Scientist: How does a minibinder cover a helical surface where exposed phenylalanine and methionines lie among charged side chains? That is the problem on transcription elongation factor GreA from the Patescibacteria group.

The target sequence is: MSFNNNQSYITKGGLIKLKNELNDLINVERKKIAERIQEAKELGDLSENAEYATAKEEQSFLEMRIMEIDSVIKNAVLIDEQSPSKNIVNVGSTVRFEDEAGQMREYQIVGSREADPCAGKISNESPIGRAFLGKKIGETVEFQAPKGAVKFKILDIN

The starting binder is: GESEEEKKERFQKLARRLINELLSQVQNALEYDDEEERDEAYEYLKKQGEEFKKQMEEFREYVDDEIEELYEKFEKYLEKLKNR

Structure prediction before any mutation:
């Protein structure tokens, strides 16, 4: 598998989660916000303006979220979490590295929709995720953090 | 309950995620060998771009330079896709 920063790579489990979220947004949340907007329109000018405006803003956020998930699903390339490329860091790769304190750490590079930094799942679109993409074993990854430049050395790619 | 600053941050995070995904898709579509697949991708991405632009106008005060730059880049690639 050749490296391609322009692909949205996702596991089967990640795809199922996105489809479930999309279904909830379309079939539950969209309906709820439409009802909220209708109720706001029935209240009168002063009260209606504040709640109506708020509900319309939330509708816009909801529609943007729907667009995002739909786009990810449409462009998704399924990957096997058990067999990512071992030569170059790619989306789906699990990378073991040495941090600046000499500690061995491990990140899995995932699509932005699957990101969970507390679980070690780093978005491919984040500064640190982008810095890892395309790197090989033995290379140093550098990115800017609030405390200054940070350097990690890649020990293994799975 | 959400403050204006919290709303701004929520918009910016979502907008950056969305426009980066759209940009990735248009760059991938430029590499499709099949003309029909390119045409289908173009029509889809054109619609998505128009909707994204509407959201940028709705939240104009929250749009930062990065979001504008990414959208302009997306538009450039979309035009290239149209002309393939």

Colleague: Every structure and effect on binding here is computed by a predictive model, not measured. Each round changes the template, the best binder so far.

Scientist: In binder helix 1, E21 hydrogen-bonds to target S8 and touches S71 and V72. Is E21L worse at binding?

Colleague: No, it is predicted to be equivalent, so the template stays. Leucine rests against target E68, S71 and V72, perhaps offsetting the lost hydrogen bond.

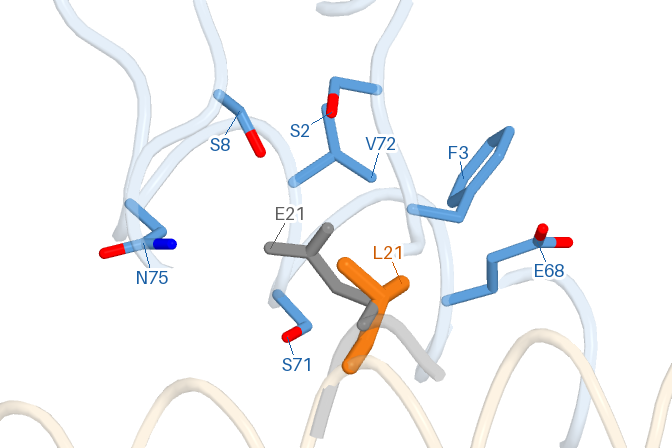
E21L, old side chain gray and new orange, with target residues including S8, E68, S71 and V72 in blue. In every panel, a dashed line is a polar contact in that particular model; the text counts only contacts that most of the models share.

Scientist: Binder L18 contacts target M64, M67 and E68, Q25 bonds to target S71's backbone, and Y44, in helix 2, bonds to target D70. Would you say L18F, Q25K and Y44H weaken binding?

Colleague: Yes, greatly, in the prediction. No reliable pose emerges, so contacts cannot explain the loss.

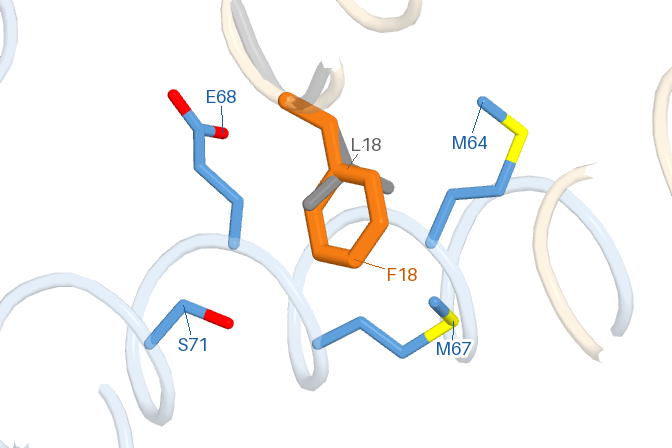
L18F laid onto the earlier pose, beside target M64, M67 and E68.

Scientist: Binder R10, in helix 1, salt-bridges target E58 and leans on F61. Will the target be bound less tightly after R10S?

Colleague: Yes, less tightly, as modelled. Serine still touches F61 but loses the bridge, and probably covers the ring less well.

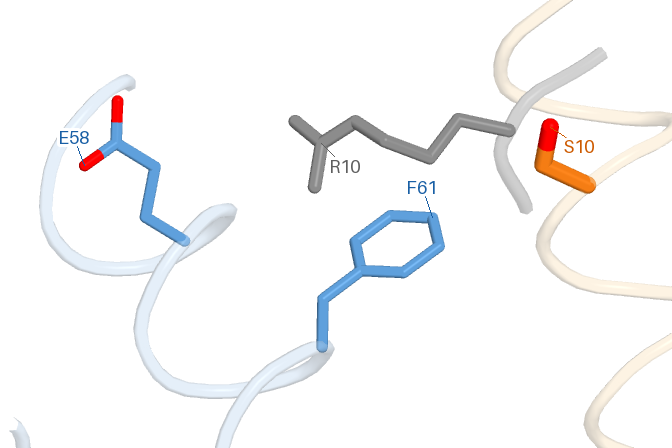
R10S beside target E58 and F61.

Scientist: Binder Q55, in helix 2, touches target S60 and M64. Does Q55I bind more tightly or more loosely?

Colleague: More tightly, by prediction, and it becomes the template. Isoleucine contacts M64, whose greasy side chain likely prefers hydrocarbon to an amide.

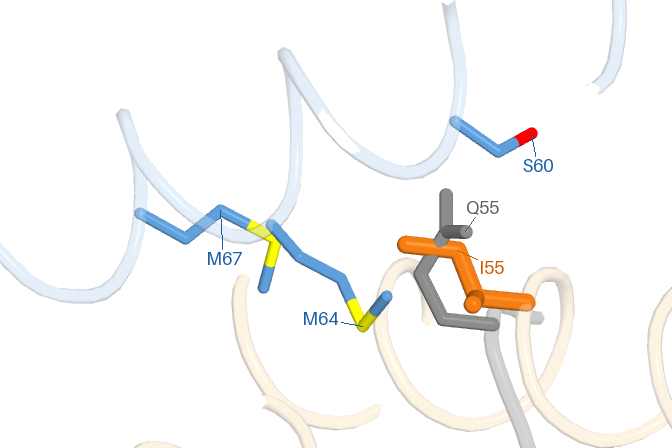
Q55I beside target S60, M64 and M67.

Scientist: In binder helix 1, L14 lies against target F61 and M64, and N28 against target N6. Would L14Y with N28T improve our hit?

Colleague: No, a predicted setback. Tyrosine keeps both partners and threonine bonds to N6's backbone, so the contacts offer no clear cause.

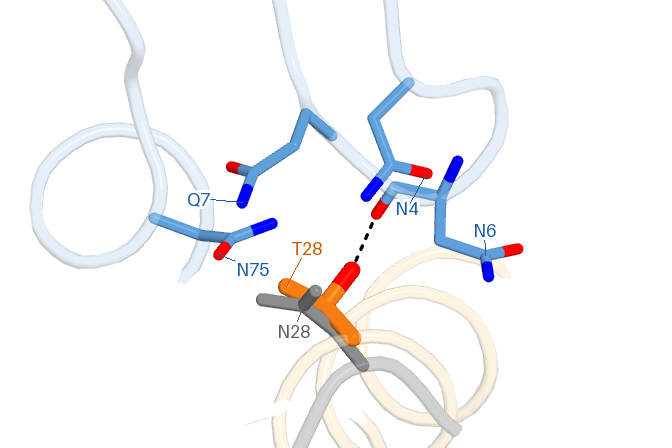
N28T beside target N4, N6, Q7 and N75.

Scientist: Binder E51, in helix 2, touches target M67. Is E51K worse at binding?

Colleague: No, it is computed to be equivalent, and the template stands. Lysine also touches M67, suggesting that this contact depends little on charge.

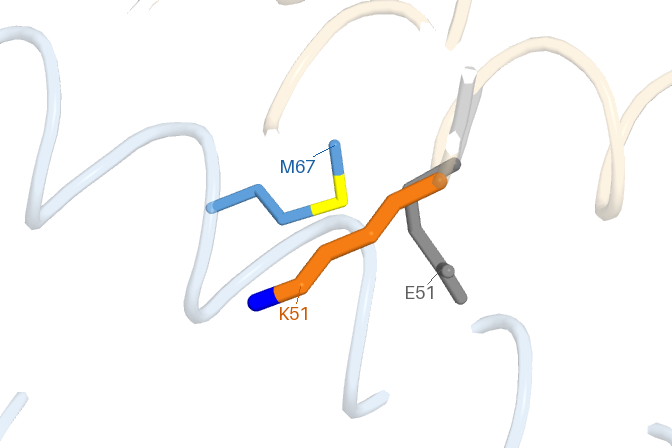
E51K beside target M67.

Scientist: Binder E21 touches target S71 and V72, while Q25 bonds to S71's backbone and meets N75. Is it true that E21I with Q25H binds more poorly?

Colleague: No, predicted binding is stronger, and both enter the template. Isoleucine contacts target E68 and V72; histidine bonds to S71 and lies against K74 and N75. Better surface coverage may explain it, though neither change is isolated.

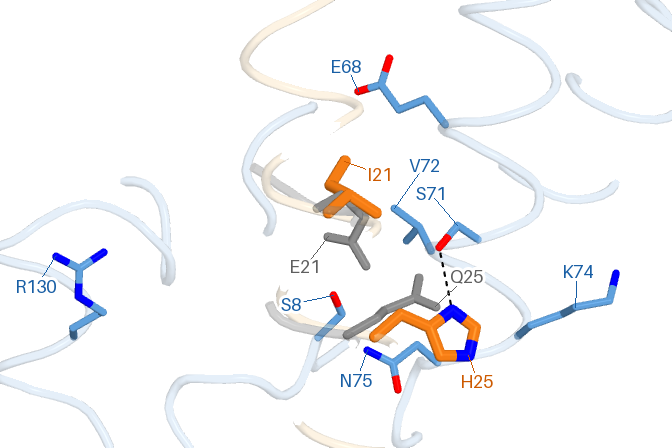
E21I and Q25H beside target E68, S71, V72, K74 and N75.

Scientist: Binder H25 holds those contacts, E51 touches target M67, and I67, in helix 3, has no lasting target partner. Will binding be less tight after H25D, E51L and I67F?

Colleague: Yes, far less tight, as modelled. Aspartate bonds to target N6, S71 and N75, leucine keeps M67, and phenylalanine finds no steady partner. Losing histidine's packing may hurt, as might extra bulk in the binder's fold.

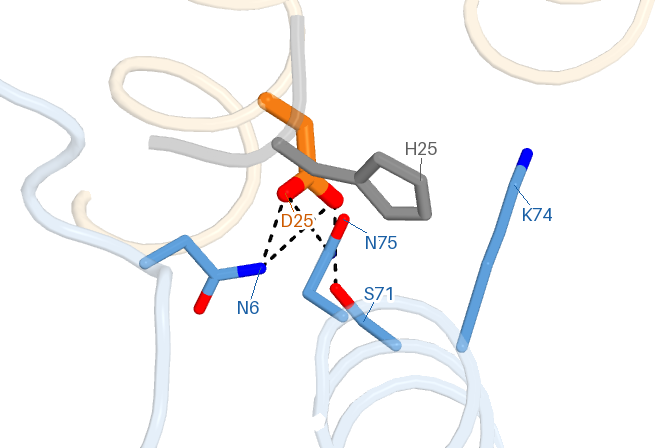
H25D beside target N6, S71, K74 and N75.

Scientist: Binder E4, early in helix 1, has no stable target contact, L14 touches target F61 and M64, and F52, in helix 2, grazes target M67. Do E4Q, L14Q and F52L tighten or loosen binding?

Colleague: They are predicted to tighten it, and all join the template. Q4 bonds to target E57, Q14 keeps both partners and bonds to F61's backbone, and L52 brushes M64 and M67. The new hydrogen bonds and reduced negative charge plausibly help, but the credit cannot be divided.

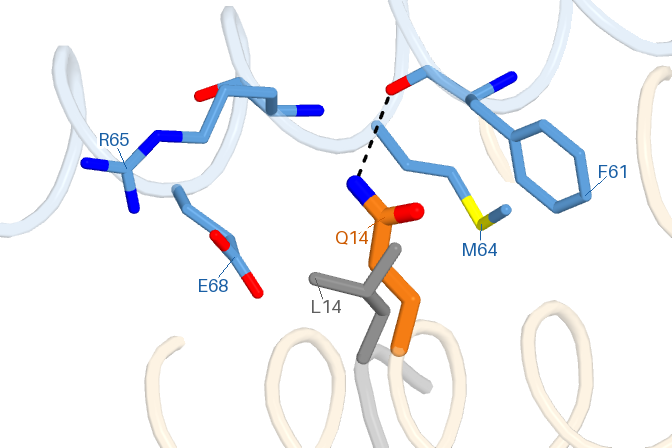
L14Q beside target F61, M64, R65 and E68.

Scientist: Binder K7, in helix 1, salt-bridges target E57. Would K7H be an improvement?

Colleague: No, a large predicted setback, with no dependable pose. Histidine, shorter and mostly neutral, probably cannot maintain the bridge.

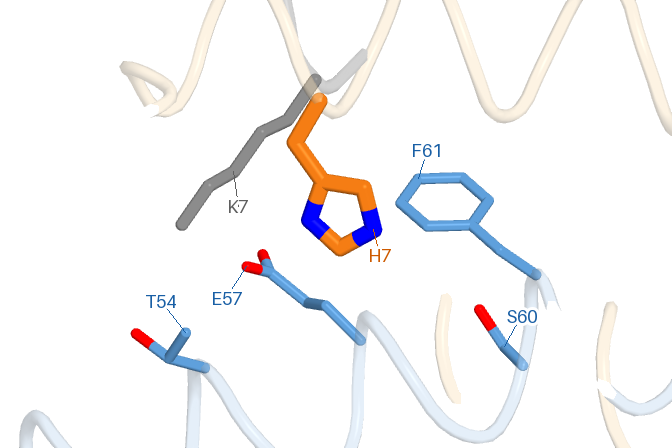
K7H laid onto the earlier pose, beside target T54, E57, S60 and F61.

Scientist: Binder R10 engages target E58 and F61, and H25 engages target S71, K74 and N75. Is R10E with H25D worse at binding?

Colleague: Yes, the prediction is worse. Glutamate keeps F61 but loses the bridge; aspartate bonds to S71 and N75 without histidine's packing. Added negative charge may also suit this glutamate-rich helix poorly.

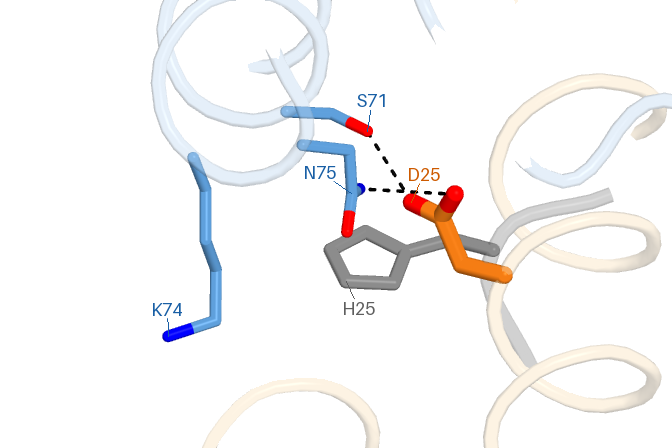
H25D beside target S71, K74 and N75.

Scientist: Binder Q4 bonds to target E57, L18 contacts target M64, M67 and E68, and E51 skims M67. In your opinion, do Q4A, L18M and E51D weaken binding?

Colleague: Yes, modelled binding weakens. Aspartate touches M67, but alanine loses E57 and methionine loses M64. Either loss could contribute.

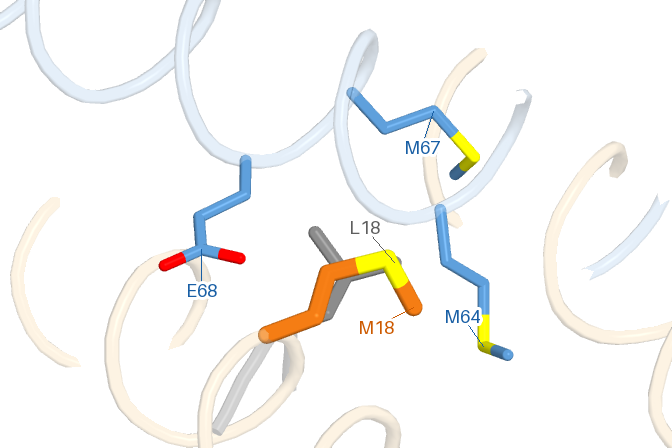
L18M beside target M64, M67 and E68.

Scientist: Binder F11, in helix 1, rests on target F61 and M64, L18 sits as before, and Q48, in helix 2, touches target M67. Will binding be less tight after F11V, L18M and Q48Y?

Colleague: Yes, far less tight, by prediction. Methionine keeps leucine's partners and tyrosine adds a bond to target D70, but valine loses M64 and scarcely reaches F61. It may leave a gap over that hydrophobic patch.

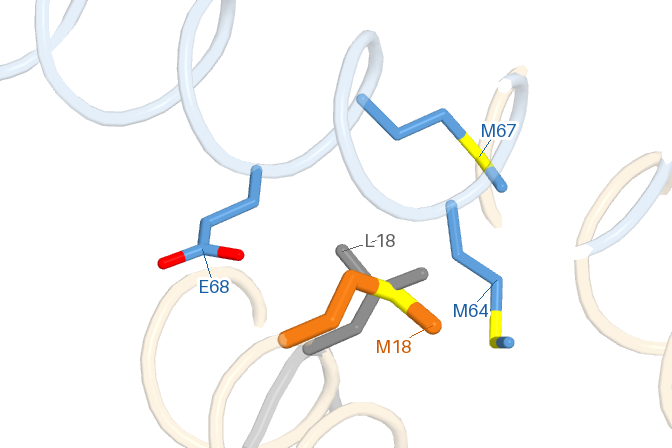
L18M with target M64, M67 and E68 nearby.

Scientist: Binder F11 and Q48 sit as before, while Y44 bonds to target D70 and S71's backbone. Do F11L, Y44W and Q48E give tighter or looser binding?

Colleague: Much looser, as computed. Leucine loses target M64, tryptophan packs without tyrosine's hydrogen bonds, and glutamate brings negative charge near D70. Any of these might be costly.

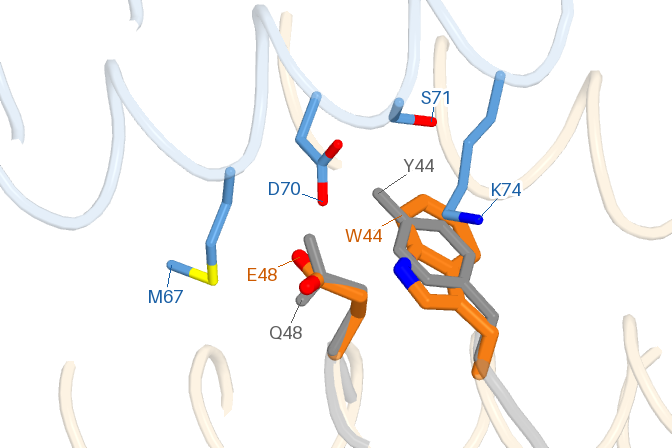
Y44W and Q48E beside target M67, D70, S71 and K74.

Scientist: Binder Q4 bonds to target E57, and R10 engages target E58 and F61. Would Q4R with R10Y improve our hit?

Colleague: No, it is a predicted sideways move, so the template stays. R4 has no steady partner, and tyrosine touches F61 without the bridge. Its bulk may compensate, as may the relocated positive charge.

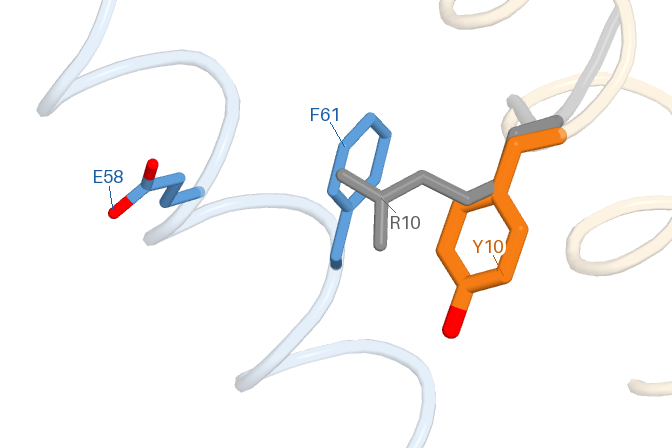
R10Y beside target E58 and F61.

Scientist: Binder K7 pairs with target E57. Is K7R worse at binding?

Colleague: No, it is modelled as equivalent, leaving the template unchanged. Arginine preserves the salt bridge, likely the essential feature, although binder Q4 loses its bond to E57.

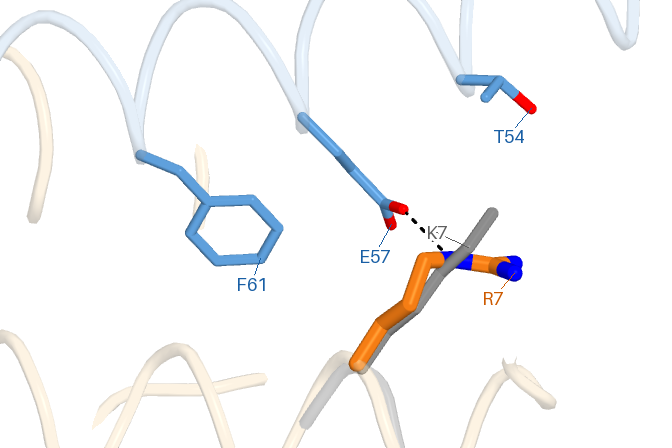
K7R beside target T54, E57 and F61.

Scientist: Binder Q14 bonds to target F61's backbone, H25 bonds to target S71, and L52 brushes target M64 and M67. Is it true that Q14L, H25T and L52F weaken binding?

Colleague: Yes, sharply, in the prediction. Leucine touches F61 and M64 without the bond, threonine only grazes target N75, and phenylalanine skims M67. Lost hydrogen bonds and the missing histidine ring are plausible causes.

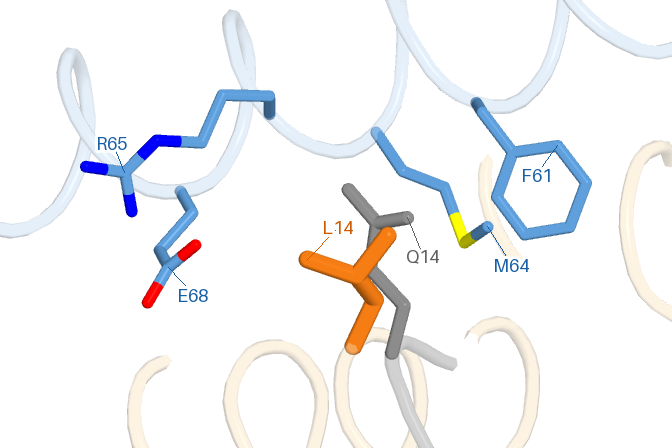
Q14L beside target F61, M64, R65 and E68.

Scientist: Which design comes out best?

Colleague: The one carrying E4Q, L14Q, E21I, Q25H, F52L and Q55I. It is predicted to bind far better than the start, with a confidently modelled interface.

Its sequence is: GESQEEKKERFQKQARRLINILLSHVQNALEYDDEEERDEAYEYLKKQGEELKKIMEEFREYVDDEIEELYEKFEKYLEKLKNR

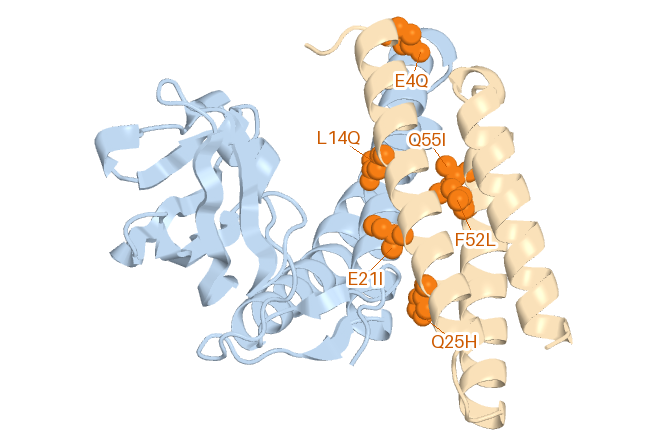
The final complex, target pale blue and binder pale orange, with side chains that differ from the start as orange spheres.

Scientist: So what does this target want from a binder?

Colleague: The predictions favor a hydrophobic center, with binder F11 and L18 covering target F61, M64 and M67, and I21 against target V72. Isoleucine at binder position 55 is the only change that helps on its own, though its M64 contact later fades.

Around that center, they favor lysine or arginine at binder position 7 for target E57, a large side chain at 10 over F61, and glutamine at 14 for F61's backbone. Farther along, they favor rings that both pack and hydrogen-bond: binder H25 at target S71, and binder Y44 at target D70. Binder position 51 accepts either charge.

They disfavor histidine at binder position 7 and serine at 10. Shrinking F11, replacing L18 or Y44, and putting aspartate at 25 also look risky, though that evidence comes only from combined changes.